# A minibinder along the strand edge and helical face of SecB

An arginine projects from a largely nonpolar helix at this site on the preprotein translocase subunit SecB from Flavobacteriales. Nearby, an exposed strand edge offers backbone hydrogen bonds to a partner.

Target sequence: MENKAAFSLEKYFFSKVDINLENRKSNDLGISFEPSGVFLSDSSSYELKFIFKADTEGGEIPFVAIECVATFKFENVNDIEEIPTYFYRNSIAIIFPYMRAFISTVTLQANIPPVILPTMNLSSLEKPLRENTTQI

Starting minibinder, 76 residues: RKAFVGRFRLRIEDISQEETREVMRVQRRDLRRLRRIIREEDYDPTDAEELDQEMRAELQAILRRRRHRGRIRRSQ

Co-folded model of the target and the binder:
């Protein structure tokens, strides 16, 4: 049975958007994602922070950096150790389409070649997110 | 290096105004579907992953229509 502490997406927003065209030196980008989270035990909620960065070779200063913050609510989870492992992948899966659309939209509106996210192996982000999760 | 998780390479290319309009239309439509999915109390989180895969496939189909190698696609 694939269920599942019940959880739901309560809200999300893009908290930081930085496009610095002077840092775009070519059309060959290195891109990365940085997931992290905070479990709030008093409210049984989880705040996911998901950061996208794109740079040109060297990886020093991004020409695009975008941060998404998403809040999830749990039922029957009162401690970080009770968070089911599949939540970490599934929370990213829920926000990823919003990230894809937002990034392509803002780069198109900036009148530059659009950044369209590639297919992601979301399982590879599960462990980094879990390891970068803390409890308050 | 601890700042980078899941580093990938991506080449970007300009797209035409027609392709831009189609990308924006597809994303707007699919985001409306996603909002309906996540507003339901008992939604299945895997539905978002499937929608993202559909969105990506649609965007790639748009980009393939601009390709010139082997087959020229001409919109009417």
């Amino acid at each position: 049975m694939e269920n599942k502490a019940a959880f739901s997406l309560e809200k999300y927003f893009f908290s930081k958007v930085d496009i610095n065209l002077e840092n775009r030196k070519s059309n060959d980008l290195g891109i990365s994602f940085e997931p992290s989270g905070v479990f709030l035990s008093d409210s049984s909620s989880y705040e996911l922070k998901f950061i996208f960065k794109a740079d040109t070779e060297g990886g020093e200063i991004p020409f695009v950096a975008i941060e998404c913050v998403a809040t999830f609510k749990f039922e029957n989870v009162n401690d970080i150790e009770e968070i089911p492992t599949y939540f970490y992948r599934n929370s990213i899966a829920i926000i990823f389409p919003y990230m894809r659309a937002f990034i392509s939209t803002v780069t198109l509106q900036a009148n530059i070649p659009p950044v369209i996210l590639p297919t992601m192996n979301l399982s590879s982000l599960e462990k980094p997110l879990r390891e970068n999760t803390t409890q308050i | 290096r601890k700042a980078f998780v899941g580093r990938f390479r991506l080449r970007i290319e300009d797209i035409s105004q027609e392709e831009t309009r189609e990308v924006m239309r597809v994303q707007r439509r699919d985001l409306r579907r996603l909002r309906r999915i996540i507003r339901e109390e008992d939604y299945d989180p895997t539905d978002a992953e499937e929608l993202d895969q559909e969105m990506r496939a649609e965007l790639q189909a748009i980009l393939r229509r601009r390709r010139h190698r082997g087959r020229i696609r001409r919109s009417q």

All structures and outcomes here were computed rather than measured, and real binding may differ.

The arginine, target R100, formed a salt bridge with D52 on the binder's second helix. The binder's first helix lay along the target helix from I94 to L108, while its strand and the adjoining loop paired with target N27, L29 and I31. Each step changed the working design, meaning the best binder up to that point.

## The strand edge and the second helix

Step 1, R7K with L59V, was inferior by the score and was dropped. In the binder's opening loop, R7 had touched target G30 and formed a salt bridge with target D55, while L59 on the second helix had rested against target I116. The variant could not be placed reliably. Both new side chains have less reach, and either may have fallen short.

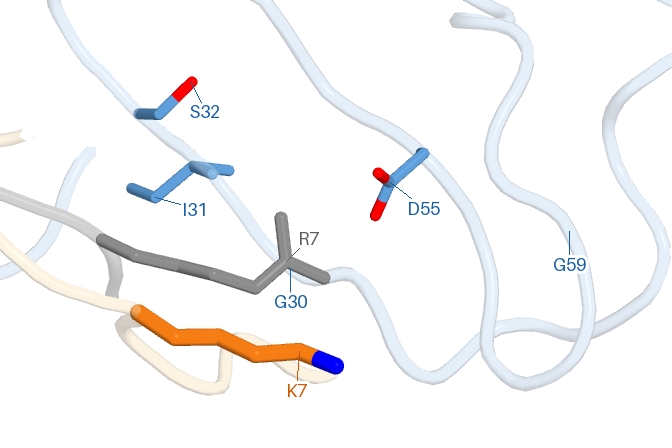
R7K is shown with target G30, I31, S32, D55 and G59, with the old side chain gray, the new one orange and target residues blue. Each close-up shows one of several predicted models, with close polar atoms joined by dashes; the text counts only contacts that most of the models share.

Step 2 combined R9V and L59M and was far inferior by the score. Binder R9, on the strand, had only grazed target L29, and methionine replaced the branched leucine beside target I116 with a more flexible chain. No dependable pose emerged to separate their effects.

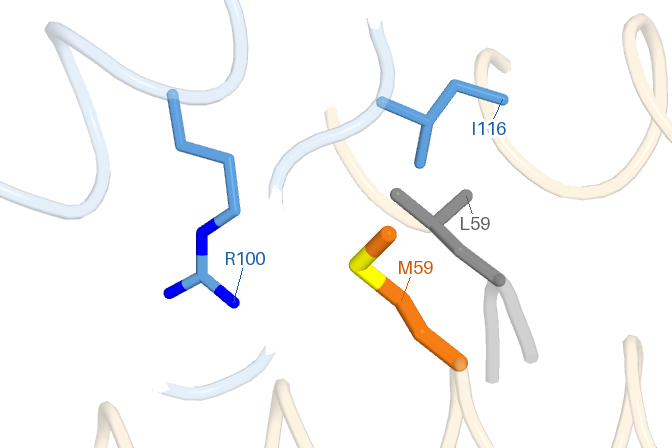
L59M is shown beside target R100 and I116.

In step 3, F4W with R11F proved inferior to the working design. Binder F4, in the opening loop, had lain against target S32, and strand residue R11 had paired with target D28. Phenylalanine cannot keep that salt bridge, a plausible cost, although the variant's placement was uncertain.

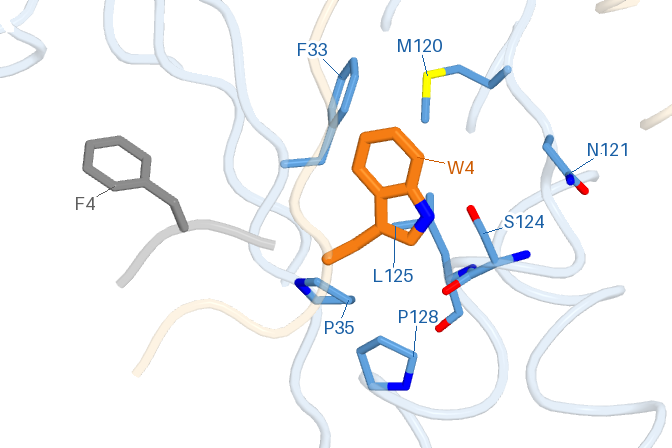
F4W is laid onto the earlier design's pose, near target F33, P35, M120, L125 and P128.

Step 4, G6V alone, was inferior by the score. This loop glycine had scarcely met target I31, and the valine variant had no trustworthy pose. The loop may have needed glycine's small size or backbone freedom.

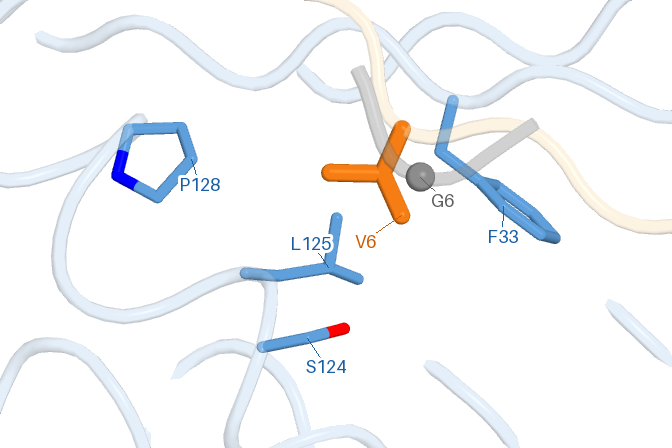
G6V is shown with target F33, S124, L125 and P128.

L59Y, in step 5, came out far inferior. Leucine had given target I116 an aliphatic partner, whereas the complex with tyrosine was poorly defined. A larger ring with a polar tip may have fitted badly there.

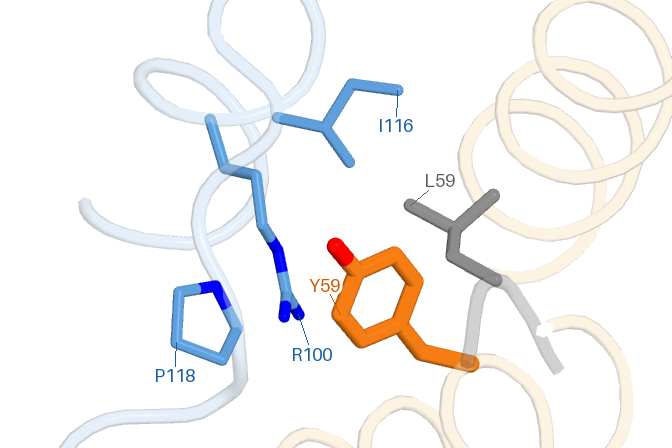
L59Y is shown near target R100, I116 and P118.

Step 6 put A48L and M55W on the second helix and was about level by the score. Binder L48 settled against target A93, which alanine had only brushed. W55 kept methionine's contact with target R100, reached target I116 and hydrogen-bonded to the backbone of target L117. The pose shifted, however: the opening loop gained contacts, while binder I15 left target L108 and P114, and binder M24 left target T105. Gains and losses apparently cancelled, and the starting design stayed.

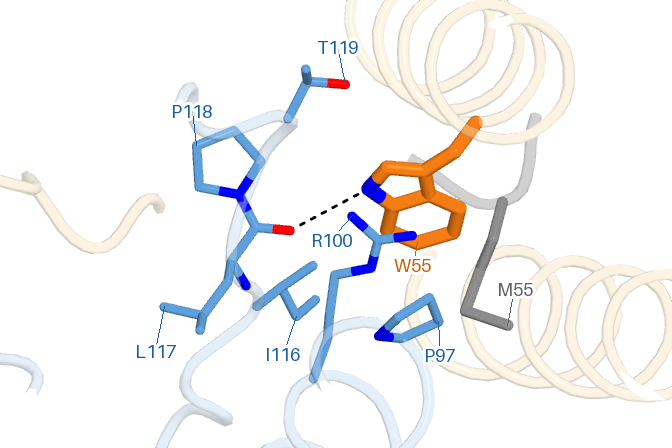
M55W is shown among target P97, R100, I116, L117, P118 and T119.

## The loops and the first helix

Step 7, V5I with I15G, was far inferior by the score. Binder V5 had made only glancing contacts around target F33 and L125, but loop residue I15 had covered target L108 and P114. Removing that hydrophobic cover was a likely cost, though the changes were not separated and the new pose was unreliable.

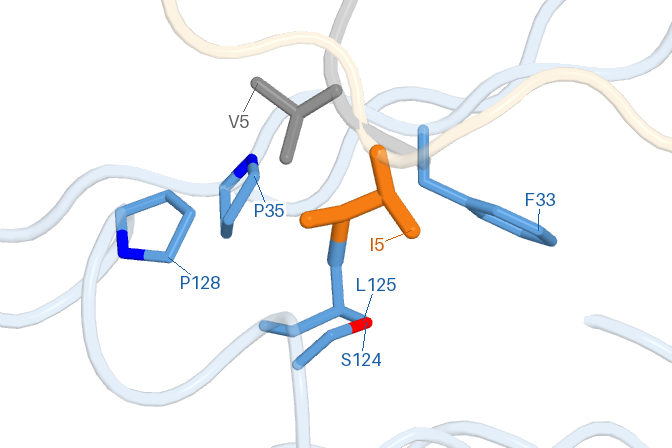
V5I is shown with target F33, P35, S124, L125 and P128.

Step 8, I38W with P45G, was superior by the score. On the first helix, W38 retained isoleucine's contacts with target I94 and Y98 and extended to target L9. In the following loop, G45 largely gave up proline's contact with target N90, but binder D44 gained a backbone hydrogen bond to that residue. Binder F4 and A48 also gained packing, while M55 left target R100. The broad indole may have filled the nonpolar patch better, or glycine may have let the loop settle. Both changes entered the working design.

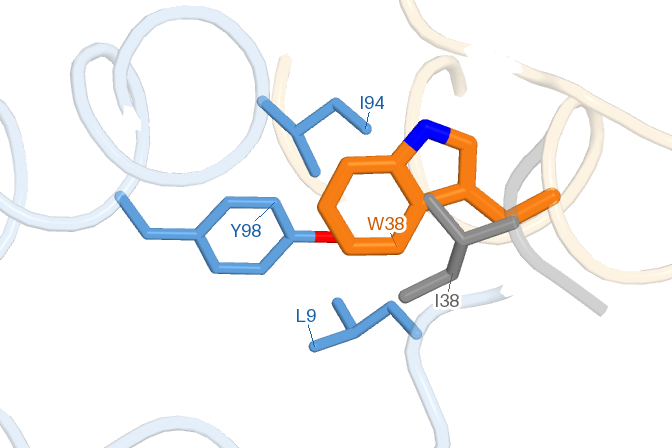
I38W is shown with target L9, I94 and Y98.

Step 9, E13M, was inferior to this new working design. The loop glutamate had skimmed target P113 and P114, and methionine skimmed only P114. Further away, binder F4, V5 and R7 lost contact with target E34, L125 and G30, respectively. The change seemed to trade a water-friendly charge for no useful burial.

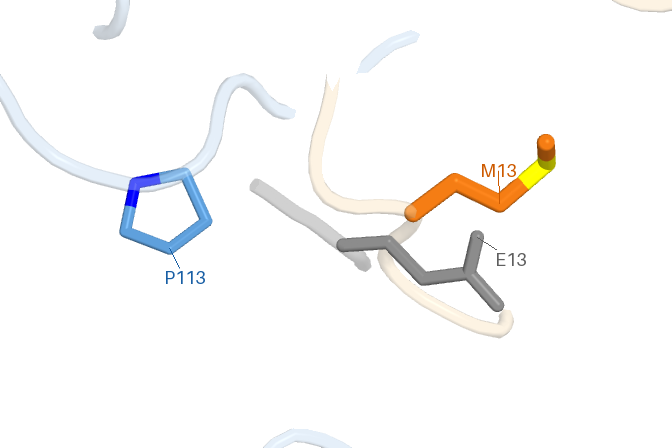
E13M is shown beside target P113.

In step 10, the loop changes D14E and D44E were together inferior by the score. Binder E14 made firmer contact with target P113 than aspartate had. E44, however, lost the packing on target A5 and the backbone hydrogen bond to target N90. That loss may have outweighed the gain, even with both charges preserved.

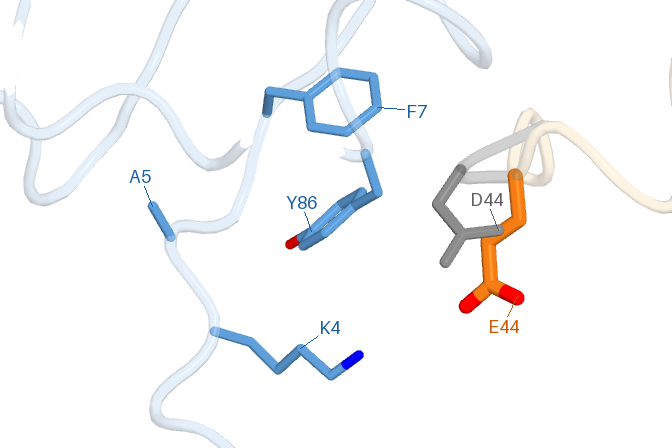
D44E is shown with target K4, A5, F7 and Y86.

## The salt bridges and the hydrophobic contacts

Step 11, R11S, was inferior by the score. Serine found no lasting partner in place of arginine's salt bridge to target D28. Contacts also rearranged, with binder L10 moving from target I31 to L29 and binder I12 leaving target V115. As in step 3, the result suggested that a long, positive side chain helped to hold the strand.

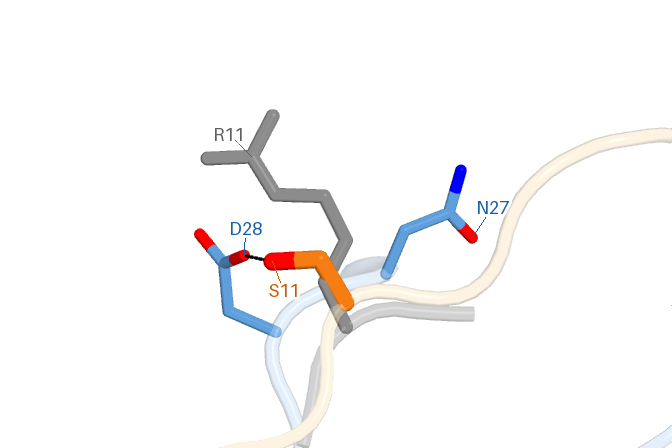
R11S is shown with target N27 and D28.

Step 12 paired L31A with E49D and was far inferior. On the first helix, L31 had sat against target Y98 and A101. On the second, E49 had formed a salt bridge with target R89 and touched target L122. Shortening them could have opened a cavity and stretched the charge pair, but no clear pose was available to confirm either.

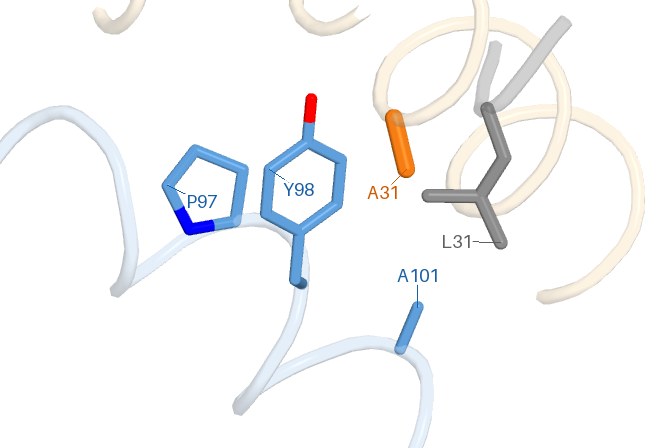
L31A is shown with target P97, Y98 and A101.

With E13L, step 13 was far inferior by the score. The binder could no longer be positioned with confidence, which glutamate's faint contacts with target P113 and P114 did not explain. Taken with E13M, this suggested that the loop position tolerated nonpolar side chains poorly.

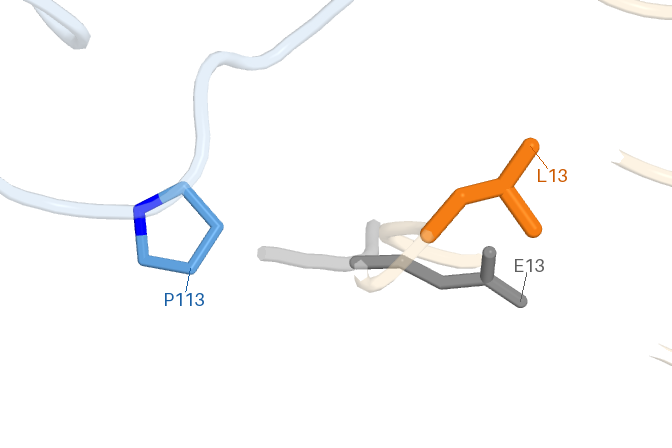
E13L is shown next to target P113.

Step 14, F4M with A48V, also proved far inferior. Binder F4 had been touching target E34, and A48 had fitted against target A93 and I94. The new arrangement was uncertain. Valine's branching suits helices poorly, but loss of the aromatic ring could also have contributed.

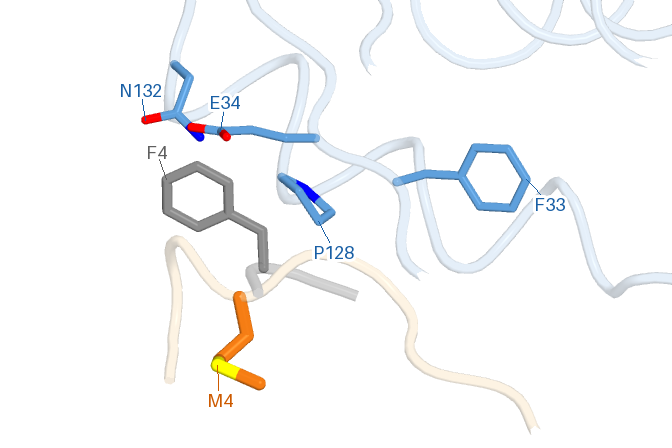
F4M is shown with target F33, E34, P128 and N132.

L10R and E49W made step 15 far inferior by the score. Binder L10 had paired with the backbone of target L29 and leaned on target I31. The changes put a charge into those nonpolar surroundings and removed the acidic partner of target R89. Either could account for the lack of a credible pose.

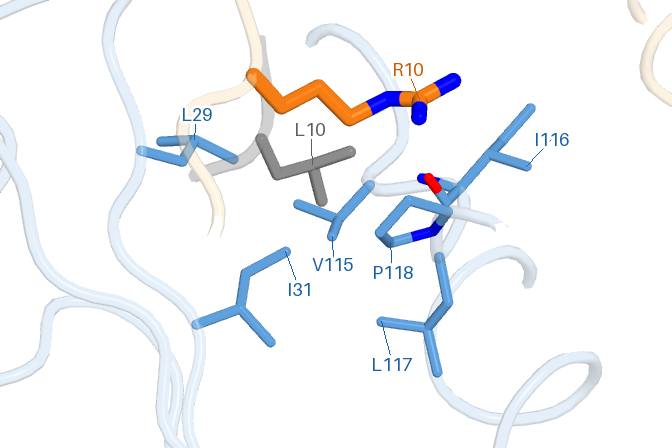
L10R is shown among target L29, I31, V115, I116, L117 and P118.

Step 16, I15F with T20E, was far inferior to the working design. Binder F15 kept isoleucine's contact with target P114 but lost target L108. On the first helix, E20 still touched L108, as threonine had. That target leucine thus lost a hydrophobic neighbor and acquired a charged one, probably a poor exchange.

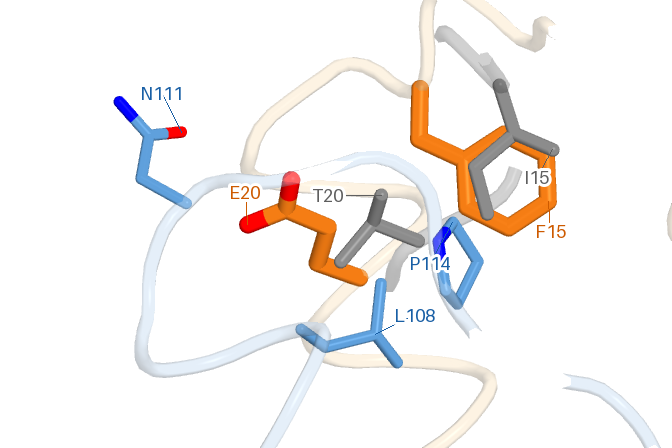
I15F and T20E are shown with target L108, N111 and P114.

## Around target R100

Step 17, R56A, was far superior by the score and was carried forward. On the second helix, R56 had contacted target R100, P118 and T119 and hydrogen-bonded to the backbone of target L117, but its positive charge lay close to that of R100. Alanine touched only T119. Elsewhere, binder Q27 gained a hydrogen bond to target T105, and binder W38 left target I94, meeting target K11 and hydrogen-bonding to the backbone of target L9. Binder L10 lost its contact with target I31. Relief of charge repulsion probably outweighed the contacts given up.

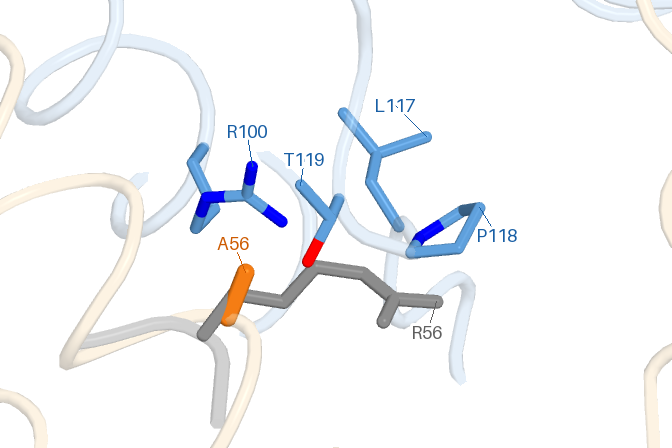
R56A is shown with target R100, L117, P118 and T119.

## The opening loop and the strand

Step 18, F4W alone, was roughly equal by the score and was not kept. Phenylalanine had touched target S32, and tryptophan added target F33, E34, I51 and K53. Meanwhile, binder R7 approached the like charge of target K53, binder V5 left target S124, and W38 left target K11. These shifts may have offset the wider contact.

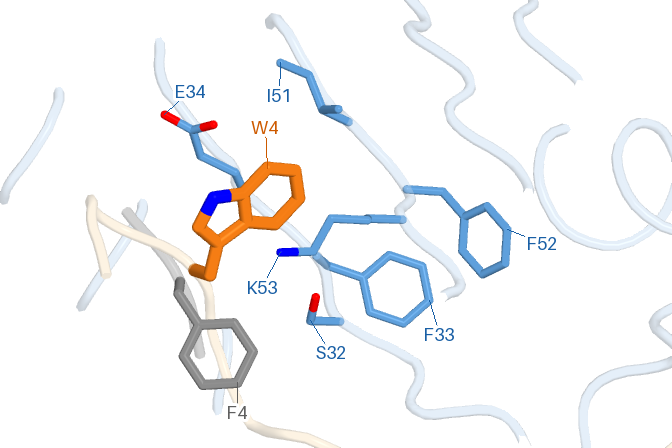
F4W is shown with target S32, F33, E34, I51, F52 and K53.

Step 19, F4L with F8Q, left the score about the same, and the working design stood. Binder L4 touched target E34 instead of S32. On the strand, Q8 lost phenylalanine's packing against target I31 but kept the backbone hydrogen bond to it and the contact with target M120. Backbone pairing may have mattered more here than the ring.

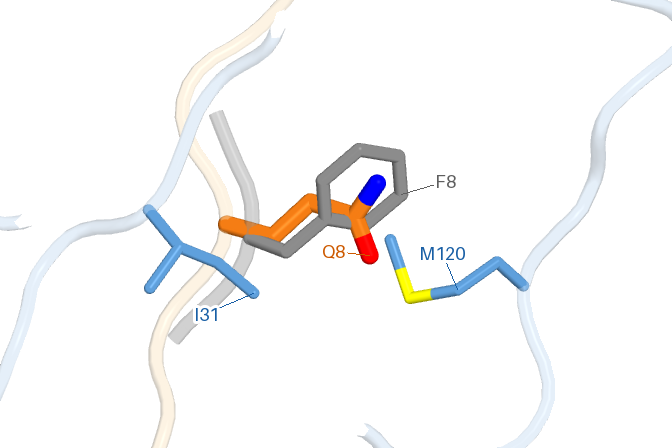
F8Q is shown with target I31 and M120.

## The whole interface

The best design came from step 17. It carried I38W, P45G and R56A, was far superior to the start by the score, and had a confidently predicted interface.

Final sequence: RKAFVGRFRLRIEDISQEETREVMRVQRRDLRRLRRIWREEDYDGTDAEELDQEMAAELQAILRRRRHRGRIRRSQ

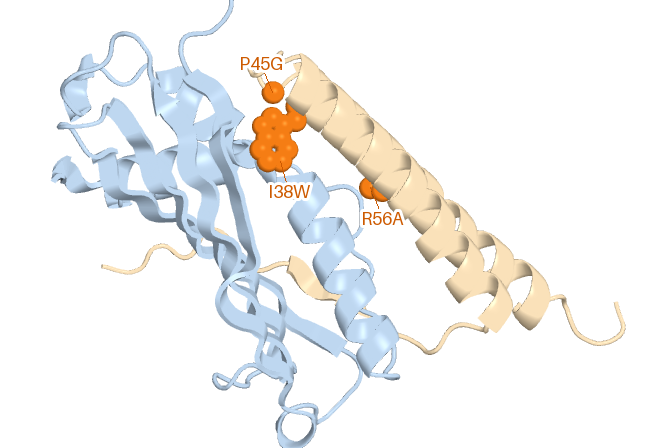
The final complex is shown with the target pale blue, the binder pale orange and the side chains that differ from the start as orange spheres.

The predictions favored a binder whose residues 5, 8, 10 and 12 paired with the backbone of target F33, I31, L29 and N27. Beside that edge, arginines at binder positions 7 and 11 met target D55 and D28. Along the helical face, the favored design placed aliphatic I15, L31 and L34 against target L108, A101 and Y98, with polar Q27 bonding to target S104 and T105. A large aromatic at binder position 38, introduced together with glycine at 45, reached target L9, K11 and Y12, while the short D44 lay by target N90.

On the second helix, the predictions favored acidic E49 and D52 opposite target R89 and R100, leucine at 59 against target I116, and a small, neutral residue at 56. They argued against a positive charge beside target R100, nonpolar replacements for binder E13, valine in place of binder G6 and, less certainly, charges facing target I31 or L108. Extra contacts from tryptophan at binder position 4 or 55 brought no clear predicted advantage.